# Editing a minibinder against a STAS/SEC14 domain

The surface this binder covers is mostly helical. It runs from a polar stretch of serine, asparagine and aspartate to a greasier patch of isoleucine, methionine and tyrosine, with lysines nearby. It belongs to a STAS/SEC14 domain-containing protein from Verrucomicrobiota.

Target sequence: MPFEYSWEERGFYCRFWGEVPEWEIKAKNVNFSNDPRCDDCLYQILDGTDIDAFILPAQGITKIASNDIGMCAYLKSLSVVLVGTKPEVRDVFQQYVSTCLRMNITWKFHICETLEQARKWLKQQEKVRSREKNPNANSKLENRT

Starting binder, 80 residues: MSRRAERLFNVLAGTLYSGVSEEDARIVRELAAATDPDERRAILEKLRNSPDLSDIVRRAIDVLMNPDDPDALFEMIKEL

In silico complex, binder last:
């Protein structure tokens, strides 16, 4: 497999490595959107720890972000975290995130250096989401002691 | 429409954003926001009548016009 992925209870984990062409990113998106488990998905981890470079055409980032316009219309809330150990990889992630935000994609994005940092951010996103949905419930829980 | 068909419809519709003119990209965004089947069909017919569509984009629009077939939506996504 040119990349790997697995479904978690509330999320989707994918890992890329080496030189990553556009078609691998498309295949990841196709696998995500075609599976019924995405309906209950709260987060996606793009683990690029071992990515050396992206091999993208001039409009590659725009094409990838266009797929997410449609997916975001269906799955309105998603926490997307992108892991890159190389600064050049994180620069590409930043271009992708900036493009998504310009397209009014409503997902939450985070770029970090390690999978541990990604998991920590996702845990914080879970707490924020819980407070936004049930502010009175969180207040009552905090006051029990 | 099944949940799989709804997902794949939305993905295919959004993918058109980068395959059309800047003016038509507004129409694609209207399509992505629409949930009513009659509204979707009207928007697709407007887009279909746009000048200078590539053959693959025209085929994608034709597939979107018949959204009851999730396998056809999926195959078109893979081509595009």
């Amino acid at each position: 497999m040119p990349f790997e992925y697995s479904w978690e209870e509330r999320g989707f984990y994918c890992r890329f490595w080496g030189e990553v062409p556009e078609w691998e990113i498309k295949a990841k998106n196709v696998n995500f959107s075609n599976d019924p488990r995405c309906d209950d998905c709260l987060y996606q981890i793009l683990d690029g720890t071992d990515i050396d470079a992206f091999i993208l055409p001039a409009q590659g980032i725009t094409k990838i972000a266009s797929n997410d316009i449609g997916m975001c219309a269906y799955l309105k809330s998603l926490s997307v975290v992108l892991v890159g150990t190389k600064p050049e990889v994180r620069d590409v992630f930043q271009q992708y995130v900036s493009t998504c935000l310009r397209m009014n994609i409503t997902w939450k994005f985070h770029i970090c250096e390690t999978l541990e940092q990604a998991r920590k951010w996702l845990k914080q996103q879970e707490k924020v989401r819980s407070r936004e949905k049930n502010p009175n419930a969180n207040s009552k829980l905090e006051n029990r002691t | 429409m099944s949940r799989r068909a709804e997902r794949l419809f939305n993905v295919l519709a959004g993918t058109l954003y980068s395959g059309v003119s800047e003016e038509d990209a507004r129409i694609v965004r209207e399509l992505a926001a629409a949930t009513d089947p009659d509204e979707r069909r009207a928007i697709l017919e407007k887009l279909r009548n746009s000048p200078d569509l590539s053959d693959i984009v025209r085929r994608a629009i034709d597939v979107l016009m018949n959204p009851d077939d999730p396998d056809a939506l999926f195959e078109m996504i893979k081509e595009l």

The binder's first helix makes most of the contacts, helped by helix 2, helix 5 and the tail. Each variant is built on the running best and compared with it. All structures and binding effects here are computed, not measured.

## R4->H and E79->W

Problem: Binder R4, in helix 1, hydrogen bonds to target N34, while E79, in helix 5, only grazes target K26. Give a verdict on R4->H with E79->W: is predicted binding tighter, looser, or the same?

Solution: Looser. H4 rests against N34 without the hydrogen bond, W79 still just brushes K26, and binder R7 loses its bond to the N34 backbone. The lost bonds may be the cost, but neither edit can be singled out.

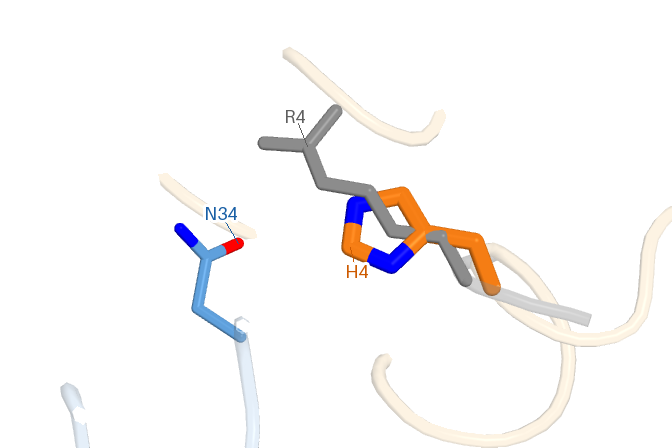
Binder R4->H beside target N34, with the old side chain gray, the new one orange and target residues blue. These views use one predicted model apiece and draw its polar contacts as dashes; the discussion ignores those that don't recur across predictions.

## R7->K and A32->D

Problem: Binder R7, in helix 1, hydrogen bonds to the backbone of target S33 and N34, forms a salt bridge with D39, and lies against C38, M71 and Y74. Binder A32, in helix 2, skims target I69 and A73. Does R7->K with A32->D gain or lose predicted affinity?

Solution: It loses affinity. K7 keeps the salt bridge but trades the N34 backbone bond for one to D35, and D32 finds no lasting partner. Binder Y17 and R29 also lose contacts with target M103. Lysine may imitate arginine poorly, aspartate may be unwelcome near nonpolar residues, or both.

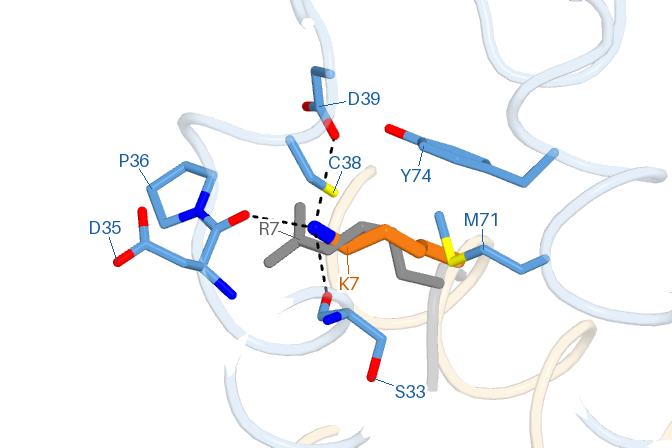
Binder R7->K among target S33, D35, C38, D39, M71 and Y74.

## G14->H and S18->T

Problem: In binder helix 1, G14 hardly meets target S66 and G70, and S18 leans on target K63. Say we make G14->H and S18->T. Should we expect a gain, a loss, or no real change in binding?

Solution: A predicted loss. H14 reaches target I69 and G70, and T18 adds T62. However, binder N10 loses target Y74, Y17 loses I69, and R29 loses its bond to M103. The added bulk, from either edit, may crowd the neighbors out of position.

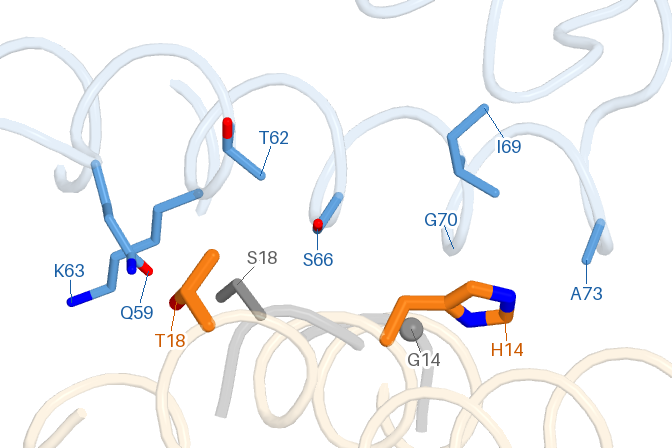
Binder G14->H and S18->T near target T62, K63, S66, I69 and G70.

## R29->W

Problem: Binder R29, in helix 2, sits against target M103 and hydrogen bonds to its backbone. Is the R29->W variant predicted to bind less well than the running best?

Solution: No, about as well. W29 keeps a bond to that backbone and now lies against target I69 and C72, while binder T15 meets target N67. Tryptophan's ring NH can donate a hydrogen bond, which may let it stand in for arginine. The starting design remains the running best.

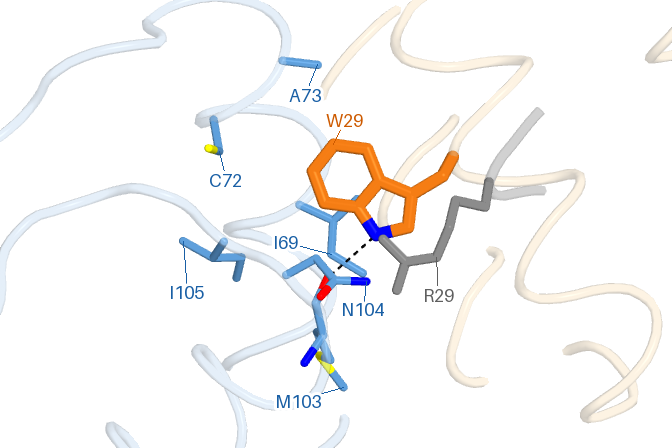
Binder R29->W near target I69, C72 and M103.

## Y17->F

Problem: Binder Y17, in helix 1, nestles against target I69 and M103. Is Y17->F a predicted upgrade for binding?

Solution: No, it's a sideways move, and is not kept. F17 holds both contacts and adds target S66, while binder T15 gains a hydrogen bond to target N67. The ring, rather than the hydroxyl, seems to do the work.

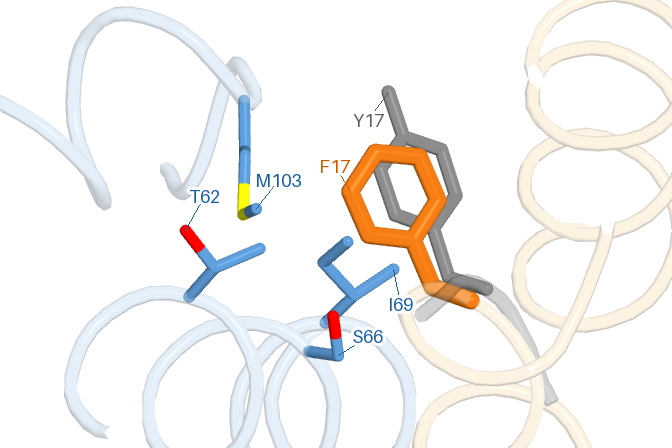
Binder Y17->F beside target T62, S66, I69 and M103.

## F74->W

Problem: Binder F74, in helix 5, covers target V30 and N34. What is the verdict on F74->W: tighter, looser, or the same predicted binding?

Solution: Looser. W74 touches the same residues, and binder L8 even picks up target S33, so the contacts don't explain the drop. The larger ring may simply fit less comfortably.

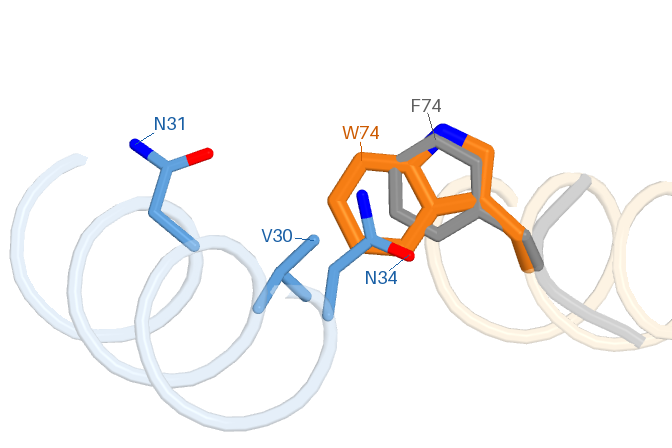
Binder F74->W next to target V30, N31 and N34.

## V11->I

Problem: Binder V11, in helix 1, presses against target M71. Does V11->I gain or lose predicted affinity relative to the running best?

Solution: It loses affinity. I11 keeps M71 and also reaches target S33. No contact disappears, so the cause is unclear, though there may be too little room for the extra carbon.

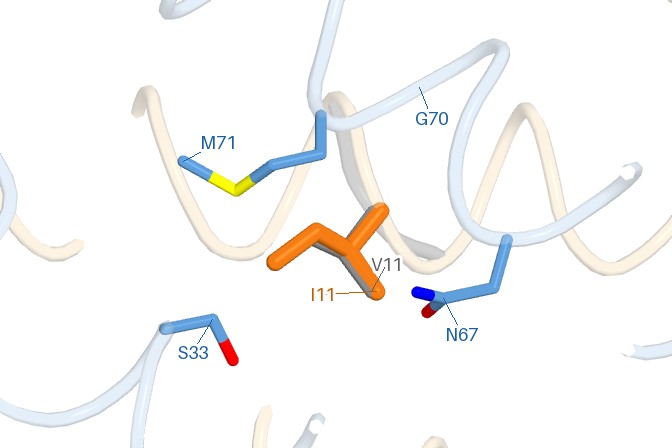
Binder V11->I among target S33, N67, G70 and M71.

## R3->K

Problem: Binder R3, near the start of helix 1, forms a salt bridge with target D39. Suppose we engineer in R3->K. Gain, loss, or no real change in modelled binding?

Solution: No real change, so R3 stays. K3 makes only glancing contact with target D39 and Y74. This salt bridge appears dispensable, perhaps because binder R7 also pairs with D39.

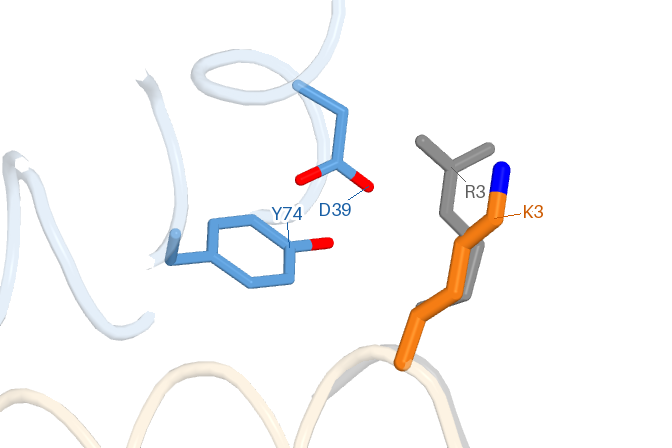
Binder R3->K near target D39 and Y74.

## E79->P

Problem: Binder E79, at the end of helix 5, has only a faint contact with target K26. Is E79->P expected to bind less well than the running best?

Solution: Yes, less well. P79 makes no stable contact. The backbones of binder I77 and L80 lose their hydrogen bonds to target K26 and K63, and binder Y17 slips off target M103. Proline lacks the backbone NH a helix relies on, so it probably distorts the binder's end.

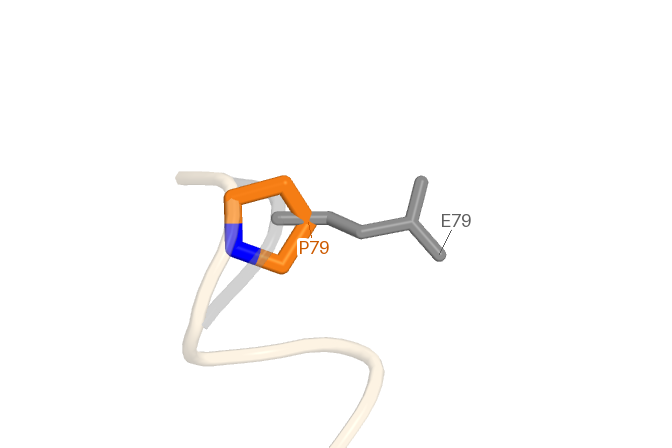
Binder E79->P, with no target residue close enough to draw.

## E6->F

Problem: Binder E6, in helix 1, lies alongside target Y74. Is E6->F an upgrade in predicted binding?

Solution: No, it's a sideways move, and E6 stays. F6 meets the same tyrosine and gains nothing else. An acid and an aromatic ring fare alike, suggesting an undemanding position.

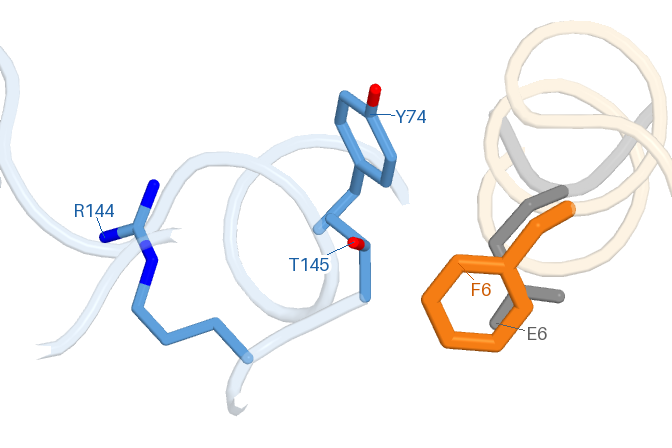
Binder E6->F near target Y74, R144 and T145.

## F74->D

Problem: Binder F74 lays its ring over target V30 and N34. Does F74->D make predicted binding tighter, looser, or leave it the same?

Solution: Far looser. The binder can no longer be placed reliably on the target, so there are no new contacts to read. A charged group is probably costly where a nonpolar one used to sit.

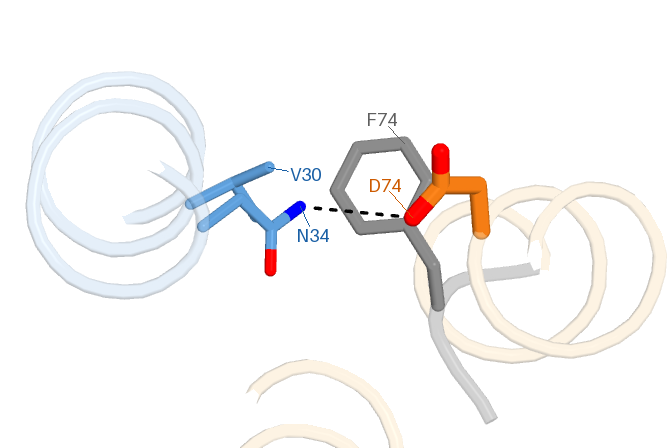
Binder F74->D with target V30 and N34.

## R7->S

Problem: Binder R7 links the backbone of target S33 and N34 with D39, touching C38, M71 and Y74 as well. Does R7->S gain or lose computed affinity?

Solution: It loses a great deal, and no trustworthy bound arrangement emerges. Serine is short and uncharged, so it presumably cannot span these partners or pair with D39.

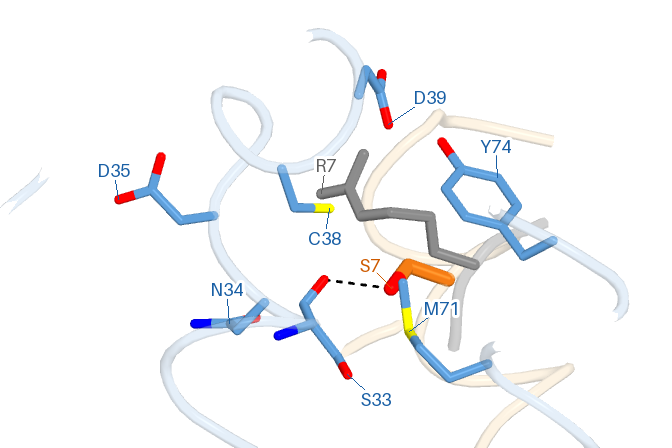
Binder R7->S with target S33, N34, C38, D39, M71 and Y74.

## R7->N

Problem: Say we instead make R7->N, putting an amide where the binder's arginine meets target D39 and the S33 and N34 backbone. Gain, loss, or no real change in predicted binding?

Solution: A large loss, again with no dependable model of the complex. Asparagine can donate hydrogen bonds, but that seems insufficient without arginine's reach and charge.

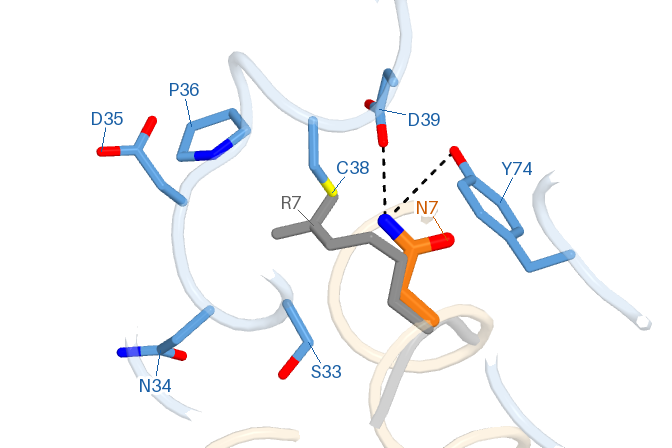
Binder R7->N with target S33, N34, D35, C38, D39 and Y74.

## F74->L

Problem: Binder F74 contacts target V30 and N34. Is the F74->L variant predicted to bind less well than the running best?

Solution: No, it binds better in the prediction and becomes the running best. L74 keeps N34 but gives up V30, so added contact is not the explanation. Taken with tryptophan and aspartate, this suggests the position prefers a nonpolar side chain of modest size.

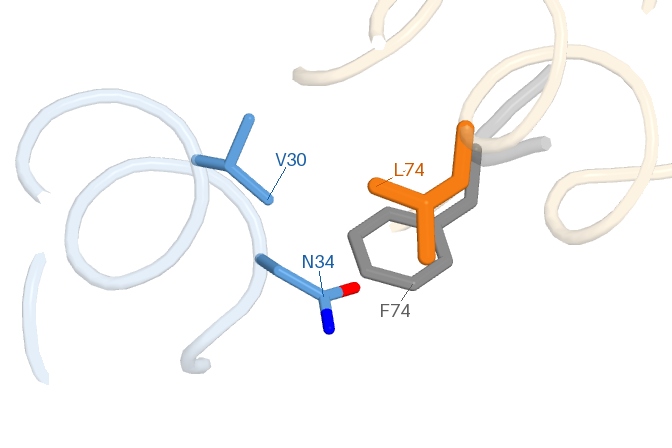
Binder F74->L beside target V30 and N34.

## R7->T and L80->Y

Problem: In the new running best, binder R7 still bonds to target S33, N34 and D39 and touches C38 and Y74. The backbone of L80, in the binder's tail, hydrogen bonds to target K63. Is R7->T with L80->Y a predicted upgrade?

Solution: No, it's a steep downgrade. T7 touches target S33, M71 and Y74 but makes neither the hydrogen bonds nor the salt bridge. Y80 keeps the K63 bond, and binder R3 gains target D35 and P36. The earlier edits at position 7 make threonine the suspect, though this pair alone cannot prove it.

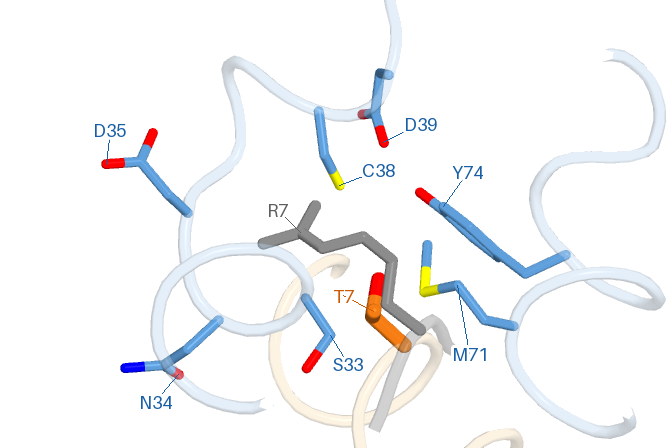
Binder R7->T among target S33, N34, C38, D39, M71 and Y74.

## L80->Y

Problem: Binder L80 holds target K63 through its backbone. With L80->Y alone, is predicted binding tighter, looser, or the same?

Solution: About the same, so L80 stays. Y80 preserves the bond, as expected for a contact that doesn't use the side chain. This points to R7->T as the cause of the previous variant's drop.

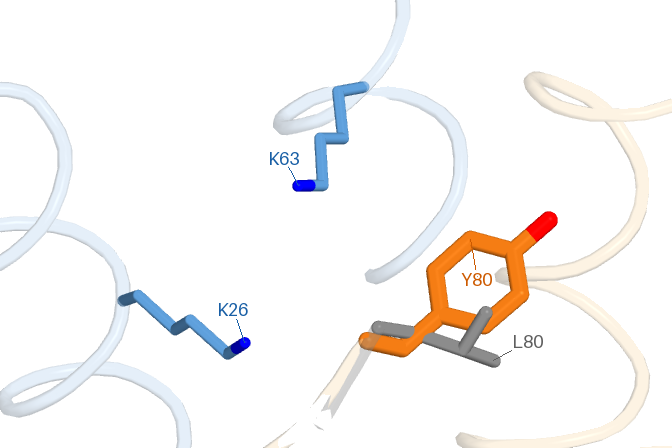
Binder L80->Y near target K26 and K63.

## A32->L

Problem: Binder A32, in helix 2, scarcely reaches target I69 and A73. Does A32->L gain or lose predicted affinity?

Solution: It gains affinity, and joins F74->L in the running best. L32 settles against both residues. Leucine likely fills a nonpolar gap that alanine leaves open and that aspartate, in the earlier paired variant, fails to engage.

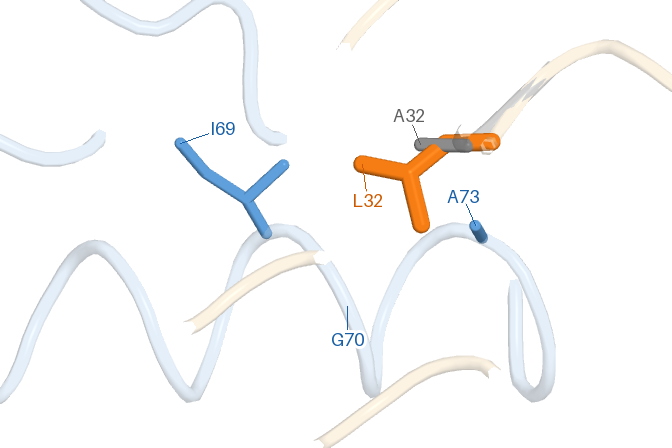
Binder A32->L beside target I69, G70 and A73.

## T15->K and Y17->F

Problem: In binder helix 1, T15 lightly brushes target S66 and N67, and Y17 rests on target I69 and M103. Say we make T15->K and Y17->F. Gain, loss, or no real change in predicted binding?

Solution: A gain, and both edits are kept. K15 lies against N67, and F17 retains its partners. Binder N10 gains target A73 and K78 gains V30, while the backbone bonds from I77 and L80 disappear. Lysine's longer reach may help, since Y17->F alone made little difference. But that was on an earlier design, and T15->K is untested alone, so the credit stays with the pair.

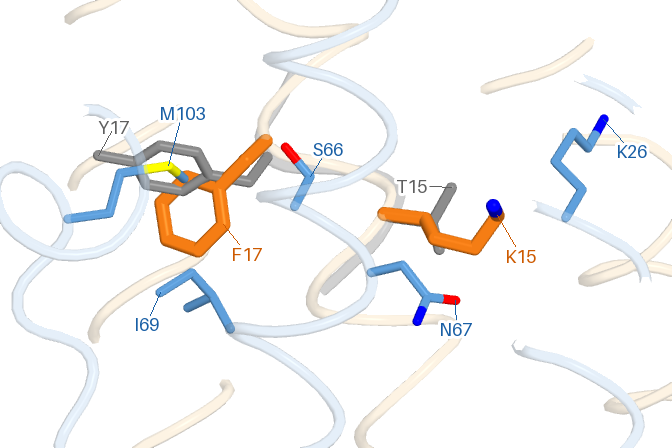
Binder T15->K and Y17->F near target K26, S66, N67, I69 and M103.

## The overall best design

Final sequence: MSRRAERLFNVLAGKLFSGVSEEDARIVRELLAATDPDERRAILEKLRNSPDLSDIVRRAIDVLMNPDDPDALLEMIKEL

This design carries T15->K, Y17->F, A32->L and F74->L. It is predicted to bind far better than the start, with a confidently modelled interface.

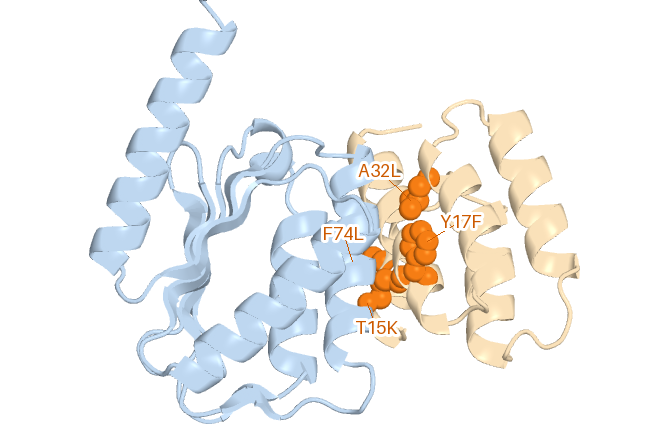
The final complex, with the target pale blue, the binder pale orange and the changed side chains as orange spheres.

## What this target wants

Above all, the predictions favor arginine at binder position 7, where a long, positive side chain joins target D39 to the S33 and N34 backbone. Serine, asparagine and threonine variants fall far behind, and lysine, tried only with A32->D, also trails.

They also favor nonpolar side chains of the proper size: valine at binder position 11 against target M71, an aromatic ring at 17 against I69 and M103, leucine at 32 against I69 and A73, and leucine at 74 against N34. Lysine at 15, beside target N67, is favored in company with F17. Binder positions 3, 6, 29 and 80 tolerate the substitutions tried.

The predictions argue against extra bulk at binder position 11, tryptophan or aspartate at 74, and proline at 79. Evidence from paired edits also suggests caution about replacing R4 or enlarging positions 14 and 18. Added contacts alone are a poor guide here, since several variants gain some and still lose predicted affinity.